Interviewer: The target is the HPr-rel-A system PqqD family peptide chaperone, or possibly one domain of it.

Target sequence: MERVEAELFTDGGNDAVVRLPGRNFPGVLIQGDTLSILRTDVAELIELCAAGDLEEARHAASLLHADLDEKLLRYTDALDAHGIRRPFF

Starting antibody Fv, numbered sequentially along each chain: VH: QVQLLESGGGLVQPGRSLRLSCAASGFALRDYVMHWVRQPPGKGLEWVSGSDESGVTKVYADSVKGRFTISRDSAKNSLHLQMNSLRVEDTALYYCAKQIEYDYSDDDYPRAIDIWGQGTMVTVSS VL: AIRMTQSPSSLSASVGDRVTITCRASQSIGIDLNWYQQKPGKAPNLLIYAASTLQSGVPSRFSGSGSGTDFTLTISSLQPEDFATYYCQQSFSRVYTFGGGTKVEIK

This is the structural model for those sequences.
């Protein structure tokens, strides 16, 4: 285990925006339980596609997209507040 | 050899539409941010629109927002610009442009245009 | 949109001269400033990105400097092939903007 000082751009809650030492841009701190749920949601989408249930697959994809959009909005809002350009277009 | 080739320009009346195309060769469009940049005759460069690699994020200059639509055709490896409600001030040479490659090793996303086409001329005149 | 002010709008210089072109942004853009060269009848070419990074294949007589709002392109020893118009461009915002251009004429 190594202890480091990092820059925190949000509160310390879920999806915290943090810049680790030596990085040019912050990242989003995704908790392990959140990551596991995201993987499970993608697995469900894959199964819906394989079963030909395209209506439910599209709905599942829309929910995943909205969740990722919310995380990115939190990230870009934090960067904007600190005068940091986003590291993507 | 990396190349961009624009087409679809021409002479049109105000209020009409045109669709520009840009054929990319030597690289896959899906890997790069792509842009349209225009240059009125005898004047400077003006950025028009950009599309991220996936085509999900599309950004427009205020002067064209609501009238122009950027799009990609991955099957044809082509970029397009649908130009509606054309105005005299839209008269320009239109360039297709490729953004420089993202360098994961530098923890950065460079935002410069490294490859340009030759341009296609759009003239809006009554 | 971020306004880019380029100066001078034109200049004349002799082969071998040191040429300096400046670009000012209406707000801080960090180092997200690019320089392009355009010869008459040709598409622009990228010279410098990220304020000071030379694009591959660009002669070392070209250099860029600056951060924040004030940027400079320098040609250390002007050559006949450097007769062109030069543009700065900010890429800090997703809405890119160009400067008005600087025409360099060789005496």
């Amino acid at each position: 285990m190594e202890r480091v000082e990092a820059e925190l751009f949000t509160d310390g809650g879920n999806d915290a925006v943090v810049r680790l030492p030596g990085r040019n841009f912050p990242g989003v701190l995704i908790q392990g339980d959140t990551l596991s749920i995201l993987r499970t949601d993608v697995a469900e989408l894959i199964e819906l596609c394989a079963a030909g249930d395209l209506e439910e697959a599209r709905h599942a994809a829309s929910l995943l997209h909205a969740d990722l959009d919310e995380k990115l909005l939190r990230y870009t809002d934090a960067l904007d507040a600190h005068g940091i350009r986003r590291p993507f277009f | 050899q990396v190349q961009l080739l624009e087409s679809g320009g021409g002479l049109v009346q105000p209020g009409r539409s045109l669709r520009l195309s840009c054929a990319a060769s030597g690289f896959a469009l899906r890997d790069y941010v792509m842009h349209w940049v225009r240059q009125p005759p005898g004047k400077g460069l003006e950025w028009v629109s950009g599309s991220d690699e996936s085509g999900v994020t599309k950004v427009y200059a205020d002067s064209v927002k609501g009238r122009f639509t950027i799009s990609r055709d991955s099957a044809k490896n082509s970029l397009h610009l649908q130009m509606n409600s054309l105005r005299v001030e839209d008269t320009a040479l239109y360039y297709c442009a490729k953004q420089i490659e993202y360098d994961y090793s530098d923890d950065d996303y460079p935002r410069a245009i490294d490859i340009w086409g030759q341009g296609t001329m759009v003239t809006v005149s009554s | 949109a971020i306004r880019m002010t380029q100066s001078p709008s034109s200049l004349s210089a002799s082969v071998g001269d040191r040429v300096t072109i400046t670009c000012r942004a209406s707000q801080s853009i960090g180092i997200d400033l690019n320089w392009y060269q355009q010869k008459p009848g040709k598409a622009p070419n990228l010279l410098i990105y990220a304020a000071s990074t030379l694009q591959s294949g660009v002669p070392s007589r070209f250099s860029g400097s600056g951060s924040g709002t004030d940027f400079t392109l320098t040609i250390s020893s002007l050559q006949p092939e450097d007769f062109a118009t030069y543009y700065c461009q900010q890429s800090f915002s997703r809405v890119y903007t160009f400067g008005g251009g600087t025409k360099v004429e060789i005496k």

Designer: All the structures and binding effects we discuss are computed, not measured.

Interviewer: Does VH G50->L + VH S51->L + VH D107->E reduce the binder's hold on the target?

Designer: Yes, the predicted hold is reduced. G50 and S51 in CDR-H2 only graze target F89, while D107 in CDR-H3 forms a salt bridge with target R23 and hydrogen-bonds to the target's N24 backbone. The mutant cannot be placed reliably. The leucines may crowd the site, or the longer glutamate may misplace its charge.

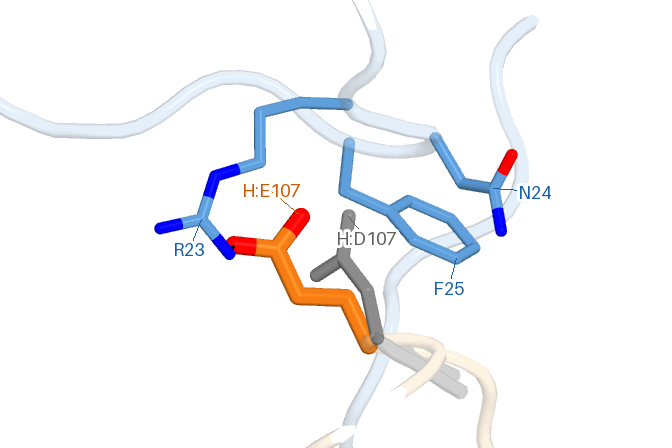
VH D107->E beside target R23, N24 and F25, with the old side chain gray, the new one orange and target residues blue. These views use one predicted model apiece and draw its polar contacts as dashes; only those that persist from model to model count as bonds in the text.

Interviewer: Sort VH D107->Q + VH Y109->F + VL R94->E into a bin: stronger, weaker or unchanged.

Designer: A weaker binder, as predicted. Glutamine lacks the charge for the salt bridge to target R23. Y109 in CDR-H3 normally lies against target P87 and F88, and R94 in CDR-L3 against target R86 and F89. The mutant's placement is too uncertain to show which substitution matters.

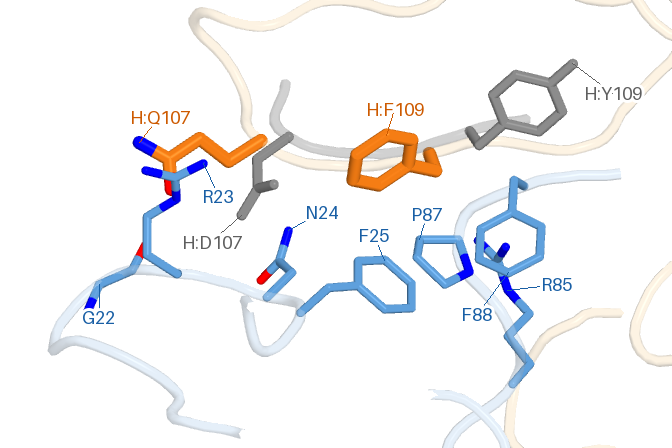
VH Y109->F and VH D107->Q with target R23, N24, P87 and F88.

Interviewer: Would VH H35->W + VH V59->I be a step backward?

Designer: No, in the model it is more like standing still. Isoleucine keeps valine's contact with target F89. Tryptophan in CDR-H1 loses histidine's contact with that ring, but VH W47 picks one up, which may compensate. The starting design remains the baseline.

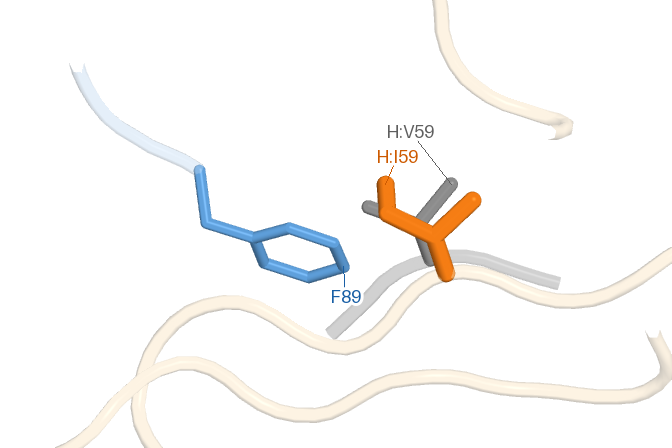
VH V59->I next to target F89.

Interviewer: What is your best estimate: does VH R111->L strengthen, weaken or preserve binding?

Designer: It strengthens binding, by this estimate, and becomes the baseline. The CDR-H3 arginine hydrogen-bonds to the backbone of target R86 and F88, but puts a positive charge beside target R85. Leucine still rests against R85, and VH Y109 gains contact with target F25. Relief from repulsion probably outweighs losing those bonds, along with VH T57's contact with target F89 and VH D106's bond to target N24.

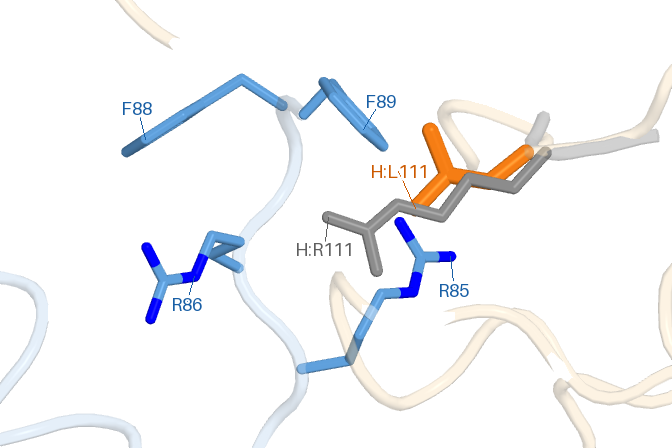
VH R111->L among target R85, R86, F88 and F89.

Interviewer: Verdict on VH Q99->F?

Designer: Predicted to be detrimental. Q99 in CDR-H3 only brushes target F89, and with phenylalanine no dependable binding arrangement emerges. Two aromatic rings can pack well together, but there may be no room for another here.

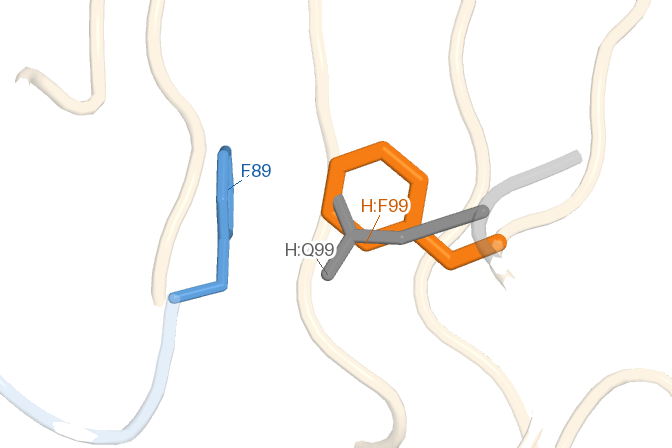
VH Q99->F near target F89.

Interviewer: I only have budget for variants that improve binding. Does VL Y96->H qualify?

Designer: It doesn't; predicted binding is flat. The CDR-L3 tyrosine sits against target F89, whereas the smaller histidine hardly reaches it. VL R94 also loses that ring, while VH T57 regains it. The contacts seem to be redistributed without net benefit, so tyrosine stays.

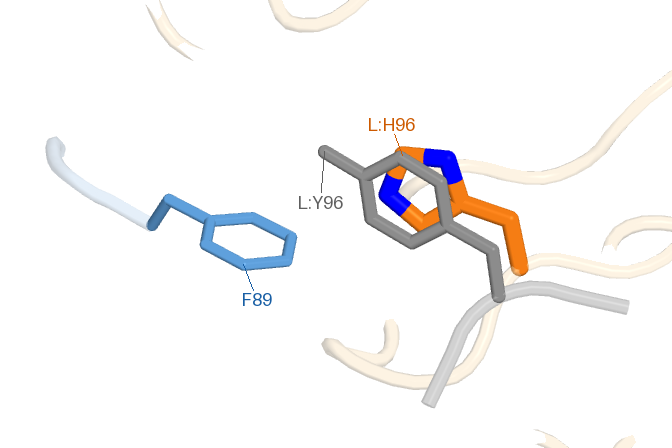
VL Y96->H beside target F89.

Interviewer: Does VH V56->E + VH Y109->N loosen the hold on the target?

Designer: No, the modelled hold becomes firmer, and both join the baseline. V56 in CDR-H2 scarcely meets target H65, but glutamate lies against it and forms a hydrogen bond, despite the nearby negative charge of target D69. N109 gives up tyrosine's contact with target F25 while keeping the contact with target P87 and the backbone bond to target R85. The new histidine bond is a plausible cause, though neither substitution appears alone.

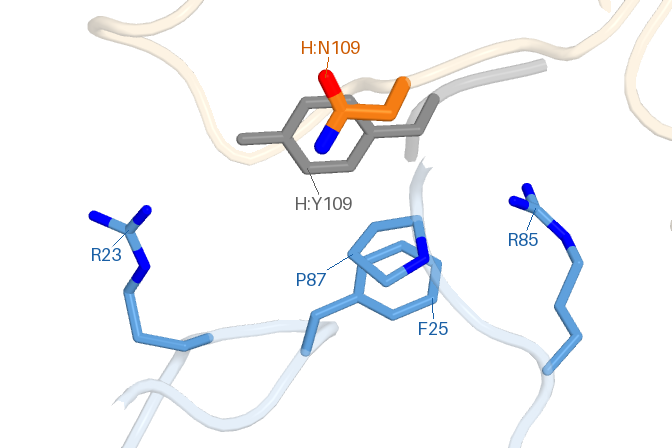
VH Y109->N with target R23, F25, R85 and P87.

Interviewer: Which bin for VH G50->S + VH D52->N + VL Y96->R: stronger, weaker or unchanged?

Designer: A much weaker binder, by prediction. In the baseline, G50 and D52 sit at the fringe of target F89, and Y96 presses against it. The mutant has no trustworthy pose. Replacing an aromatic neighbor with a charged, flexible arginine could disrupt the pocket, as could adding a side chain at VH 50.

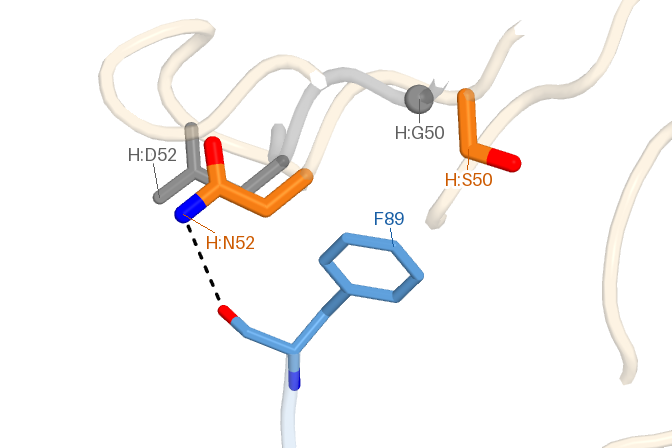
VH D52->N and VH G50->S around target F89.

Interviewer: Is VH D107->S + VL Y96->I a step backward?

Designer: Yes, computed binding worsens sharply. Serine loses aspartate's salt bridge to target R23 and its bond to the target's N24 backbone, leaving only a glancing touch on target F25. Isoleucine no longer holds target F89, and VH L111 loses target R85. Several anchors go together, so the blame cannot be divided.

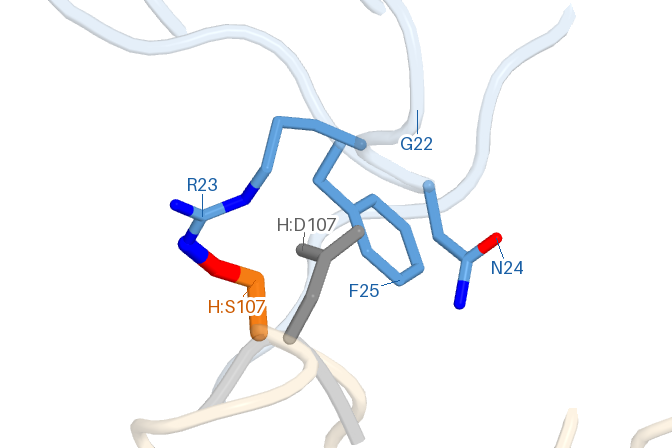
VH D107->S with target G22, R23, N24 and F25.

Interviewer: Would you estimate that VH D52->Y + VH T57->Y strengthens, weakens or preserves binding?

Designer: It weakens binding greatly, by this estimate. In the baseline's CDR-H2, T57 contacts target F89 and D52 just skims it. With both tyrosines, the model cannot settle on a complex. I suspect the rings are too bulky for that space.

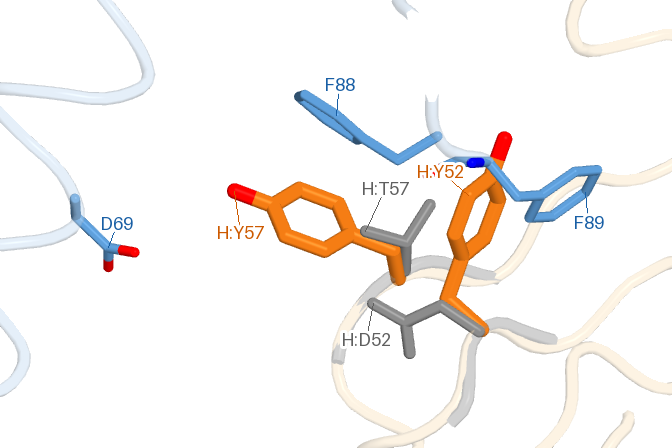
VH T57->Y and VH D52->Y laid onto the baseline's pose, with target D69, F88 and F89.

Interviewer: Your verdict on VL D32->Y + VL S91->E?

Designer: Beneficial in the prediction, and both carry forward. The salt bridge to target R85 moves from D32 in CDR-L1 to E91 in CDR-L3, where serine had made little contact. Y32 lies against target R85 and F25. VH D108 also gains a hydrogen bond to target N24, and VL F92 reaches target G83. The pair seems to suit arginine, offering an acid for its charge and a ring to lie against.

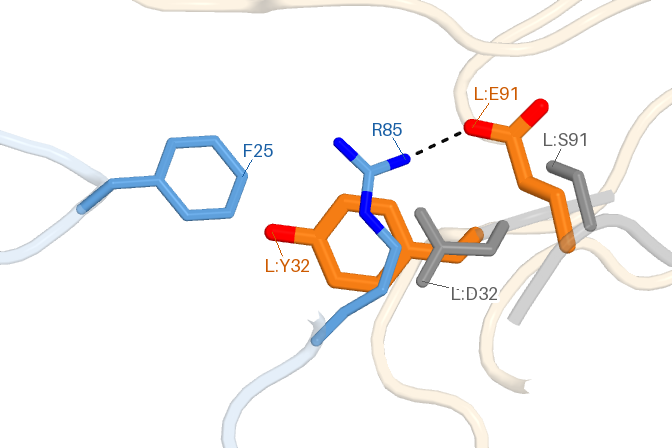
VL D32->Y and VL S91->E with target F25 and R85.

Interviewer: Does VH H35->P + VL F92->D qualify for my improvements-only budget?

Designer: It doesn't; predicted binding goes down. Proline loses histidine's contact with target F89, and aspartate keeps phenylalanine's contact with target R85 but not G83. VH L111 lets go of target R85 and F88, and VL R94 of target R86. VH W47 and T57 reach target F89, and VL E91 adds a backbone bond to target R85, but apparently these gains fall short.

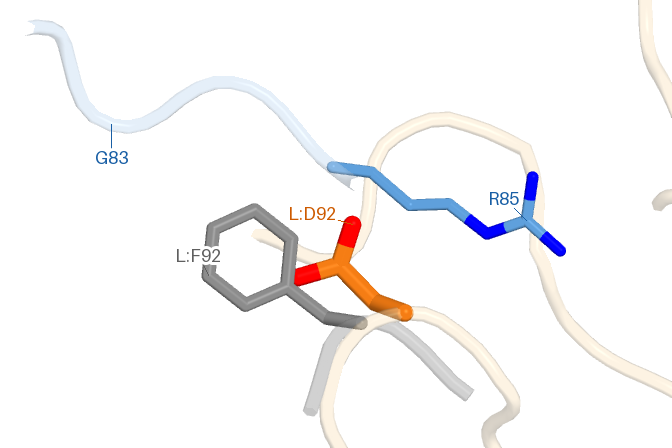
VL F92->D beside target G83 and R85.

Interviewer: Does VH V33->W + VH D108->V reduce the hold?

Designer: Yes, the predicted hold is greatly reduced. V33 in CDR-H1 nestles against target F89, and D108 in CDR-H3 hydrogen-bonds to target N24. Valine's side chain cannot make that bond, and tryptophan may overfill the pocket. With no reliable structure for the mutant, both explanations are guesses.

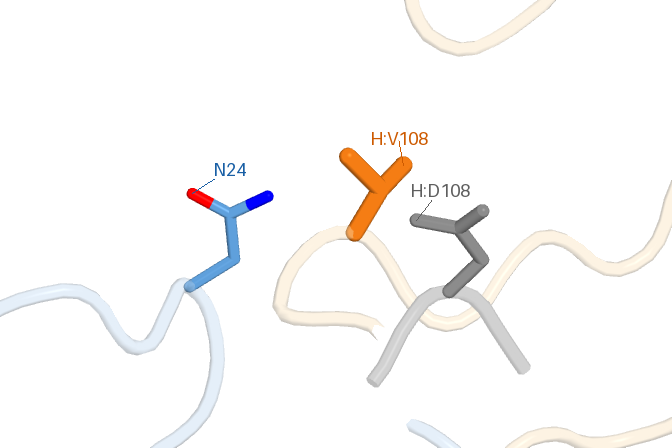
VH D108->V near target N24.

Interviewer: Sort VL R94->Q for me: stronger, weaker or no change?

Designer: Essentially no predicted change. Glutamine removes the positive charge beside target R86 and hydrogen-bonds to it instead. However, it loses arginine's contact with target F89, and VH D107 drops a hydrogen bond to target N24. These effects may cancel, and the baseline keeps arginine.

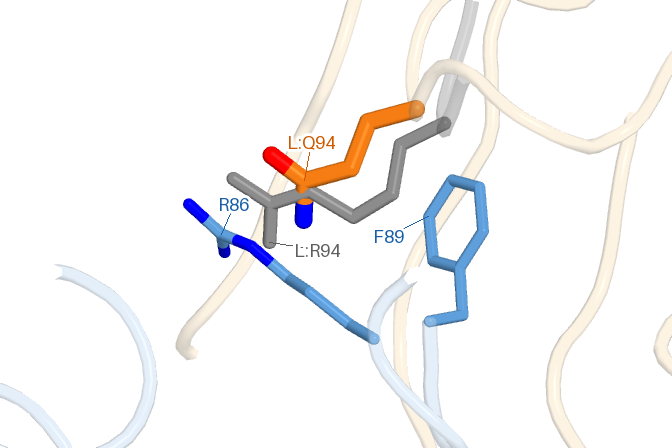
VL R94->Q with target R86 and F89.

Interviewer: Would VH G50->Y + VL F92->E set this binder back?

Designer: Yes, modelled binding worsens considerably, and the mutant's position is unresolved. Tyrosine adds a large ring where glycine borders target F89, while glutamate removes the ring lying against target G83 and R85. Crowding and lost packing both fit the earlier mutants at these positions.

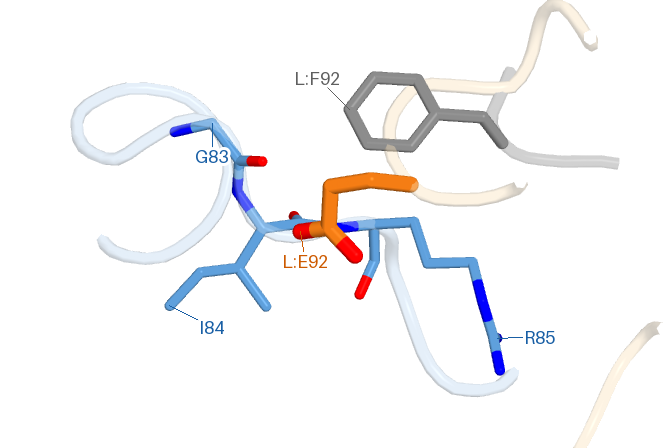
VL F92->E with target G83, I84 and R85.

Interviewer: And your estimate for VH D108->L + VH L111->M + VL T53->R: does it strengthen, weaken or preserve binding?

Designer: It strengthens binding, by this estimate, and all three are kept. L108 trades aspartate's bond to target N24 for a backbone bond to target R85, so the acid is dispensable here. Flexible M111 contacts target F88 and F89, where leucine contacted R85 and F88. Neither residue at VL 53 in CDR-L2 steadily touches the target.

VL E91 gains a backbone bond to target R85, while VL Y32 loses target F25, VL F92 loses target G83 and VH D107 loses a bond to target N24. A better fit along the target's tail is plausible, but no single substitution can take the credit.

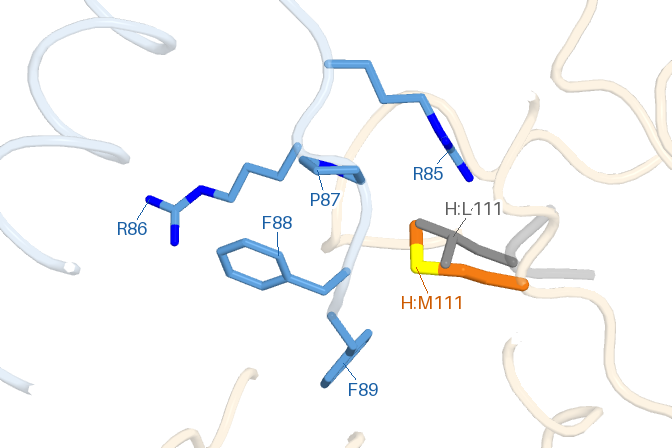
VH L111->M beside target R85, R86, P87, F88 and F89.

Interviewer: Which design comes out best overall?

Designer: That last mutant, which is predicted to bind far better than the start, with moderate confidence in its interface. It carries VH V56->E + D108->L + Y109->N + R111->M and VL D32->Y + T53->R + S91->E.

Its sequences are: VH: QVQLLESGGGLVQPGRSLRLSCAASGFALRDYVMHWVRQPPGKGLEWVSGSDESGETKVYADSVKGRFTISRDSAKNSLHLQMNSLRVEDTALYYCAKQIEYDYSDDLNPMAIDIWGQGTMVTVSS VL: AIRMTQSPSSLSASVGDRVTITCRASQSIGIYLNWYQQKPGKAPNLLIYAASRLQSGVPSRFSGSGSGTDFTLTISSLQPEDFATYYCQQEFSRVYTFGGGTKVEIK

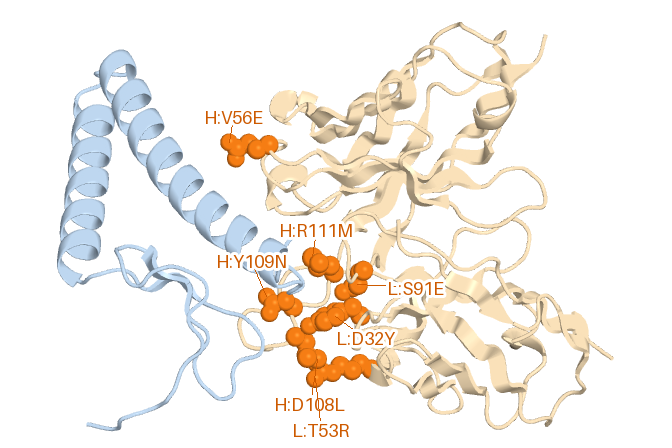
The whole final complex, with the target pale blue, the binder pale orange and side chains that differ from the start as orange spheres.

Interviewer: What does this target want from a binder?

Designer: The predictions favor a close fit around its tail, from R85 to F89. For target R85, they favor an acid at VL 91, aromatic rings at VL 32 and 92, and backbone bonds from VH 108 and 109. At VH 111 they prefer an uncharged, hydrophobic side chain to arginine, the one gain traced to a single substitution.

Target F89 is enclosed by VH V33, H35, V59 and M111 with VL R94 and Y96, while VH Y102 contacts target F88 and bonds to the F89 backbone. Away from the tail, the favored partners are aspartate at VH 107 for target R23 and N24, and glutamate at VH 56 for target H65.

The predictions discourage extra bulk near target F89 at VH 33, 50, 52, 57 and 99, replacing VH D107, acids at VL 92, and nonaromatic residues at VL 96. Apart from VH 99, those warnings come from combined substitutions, so each is tentative.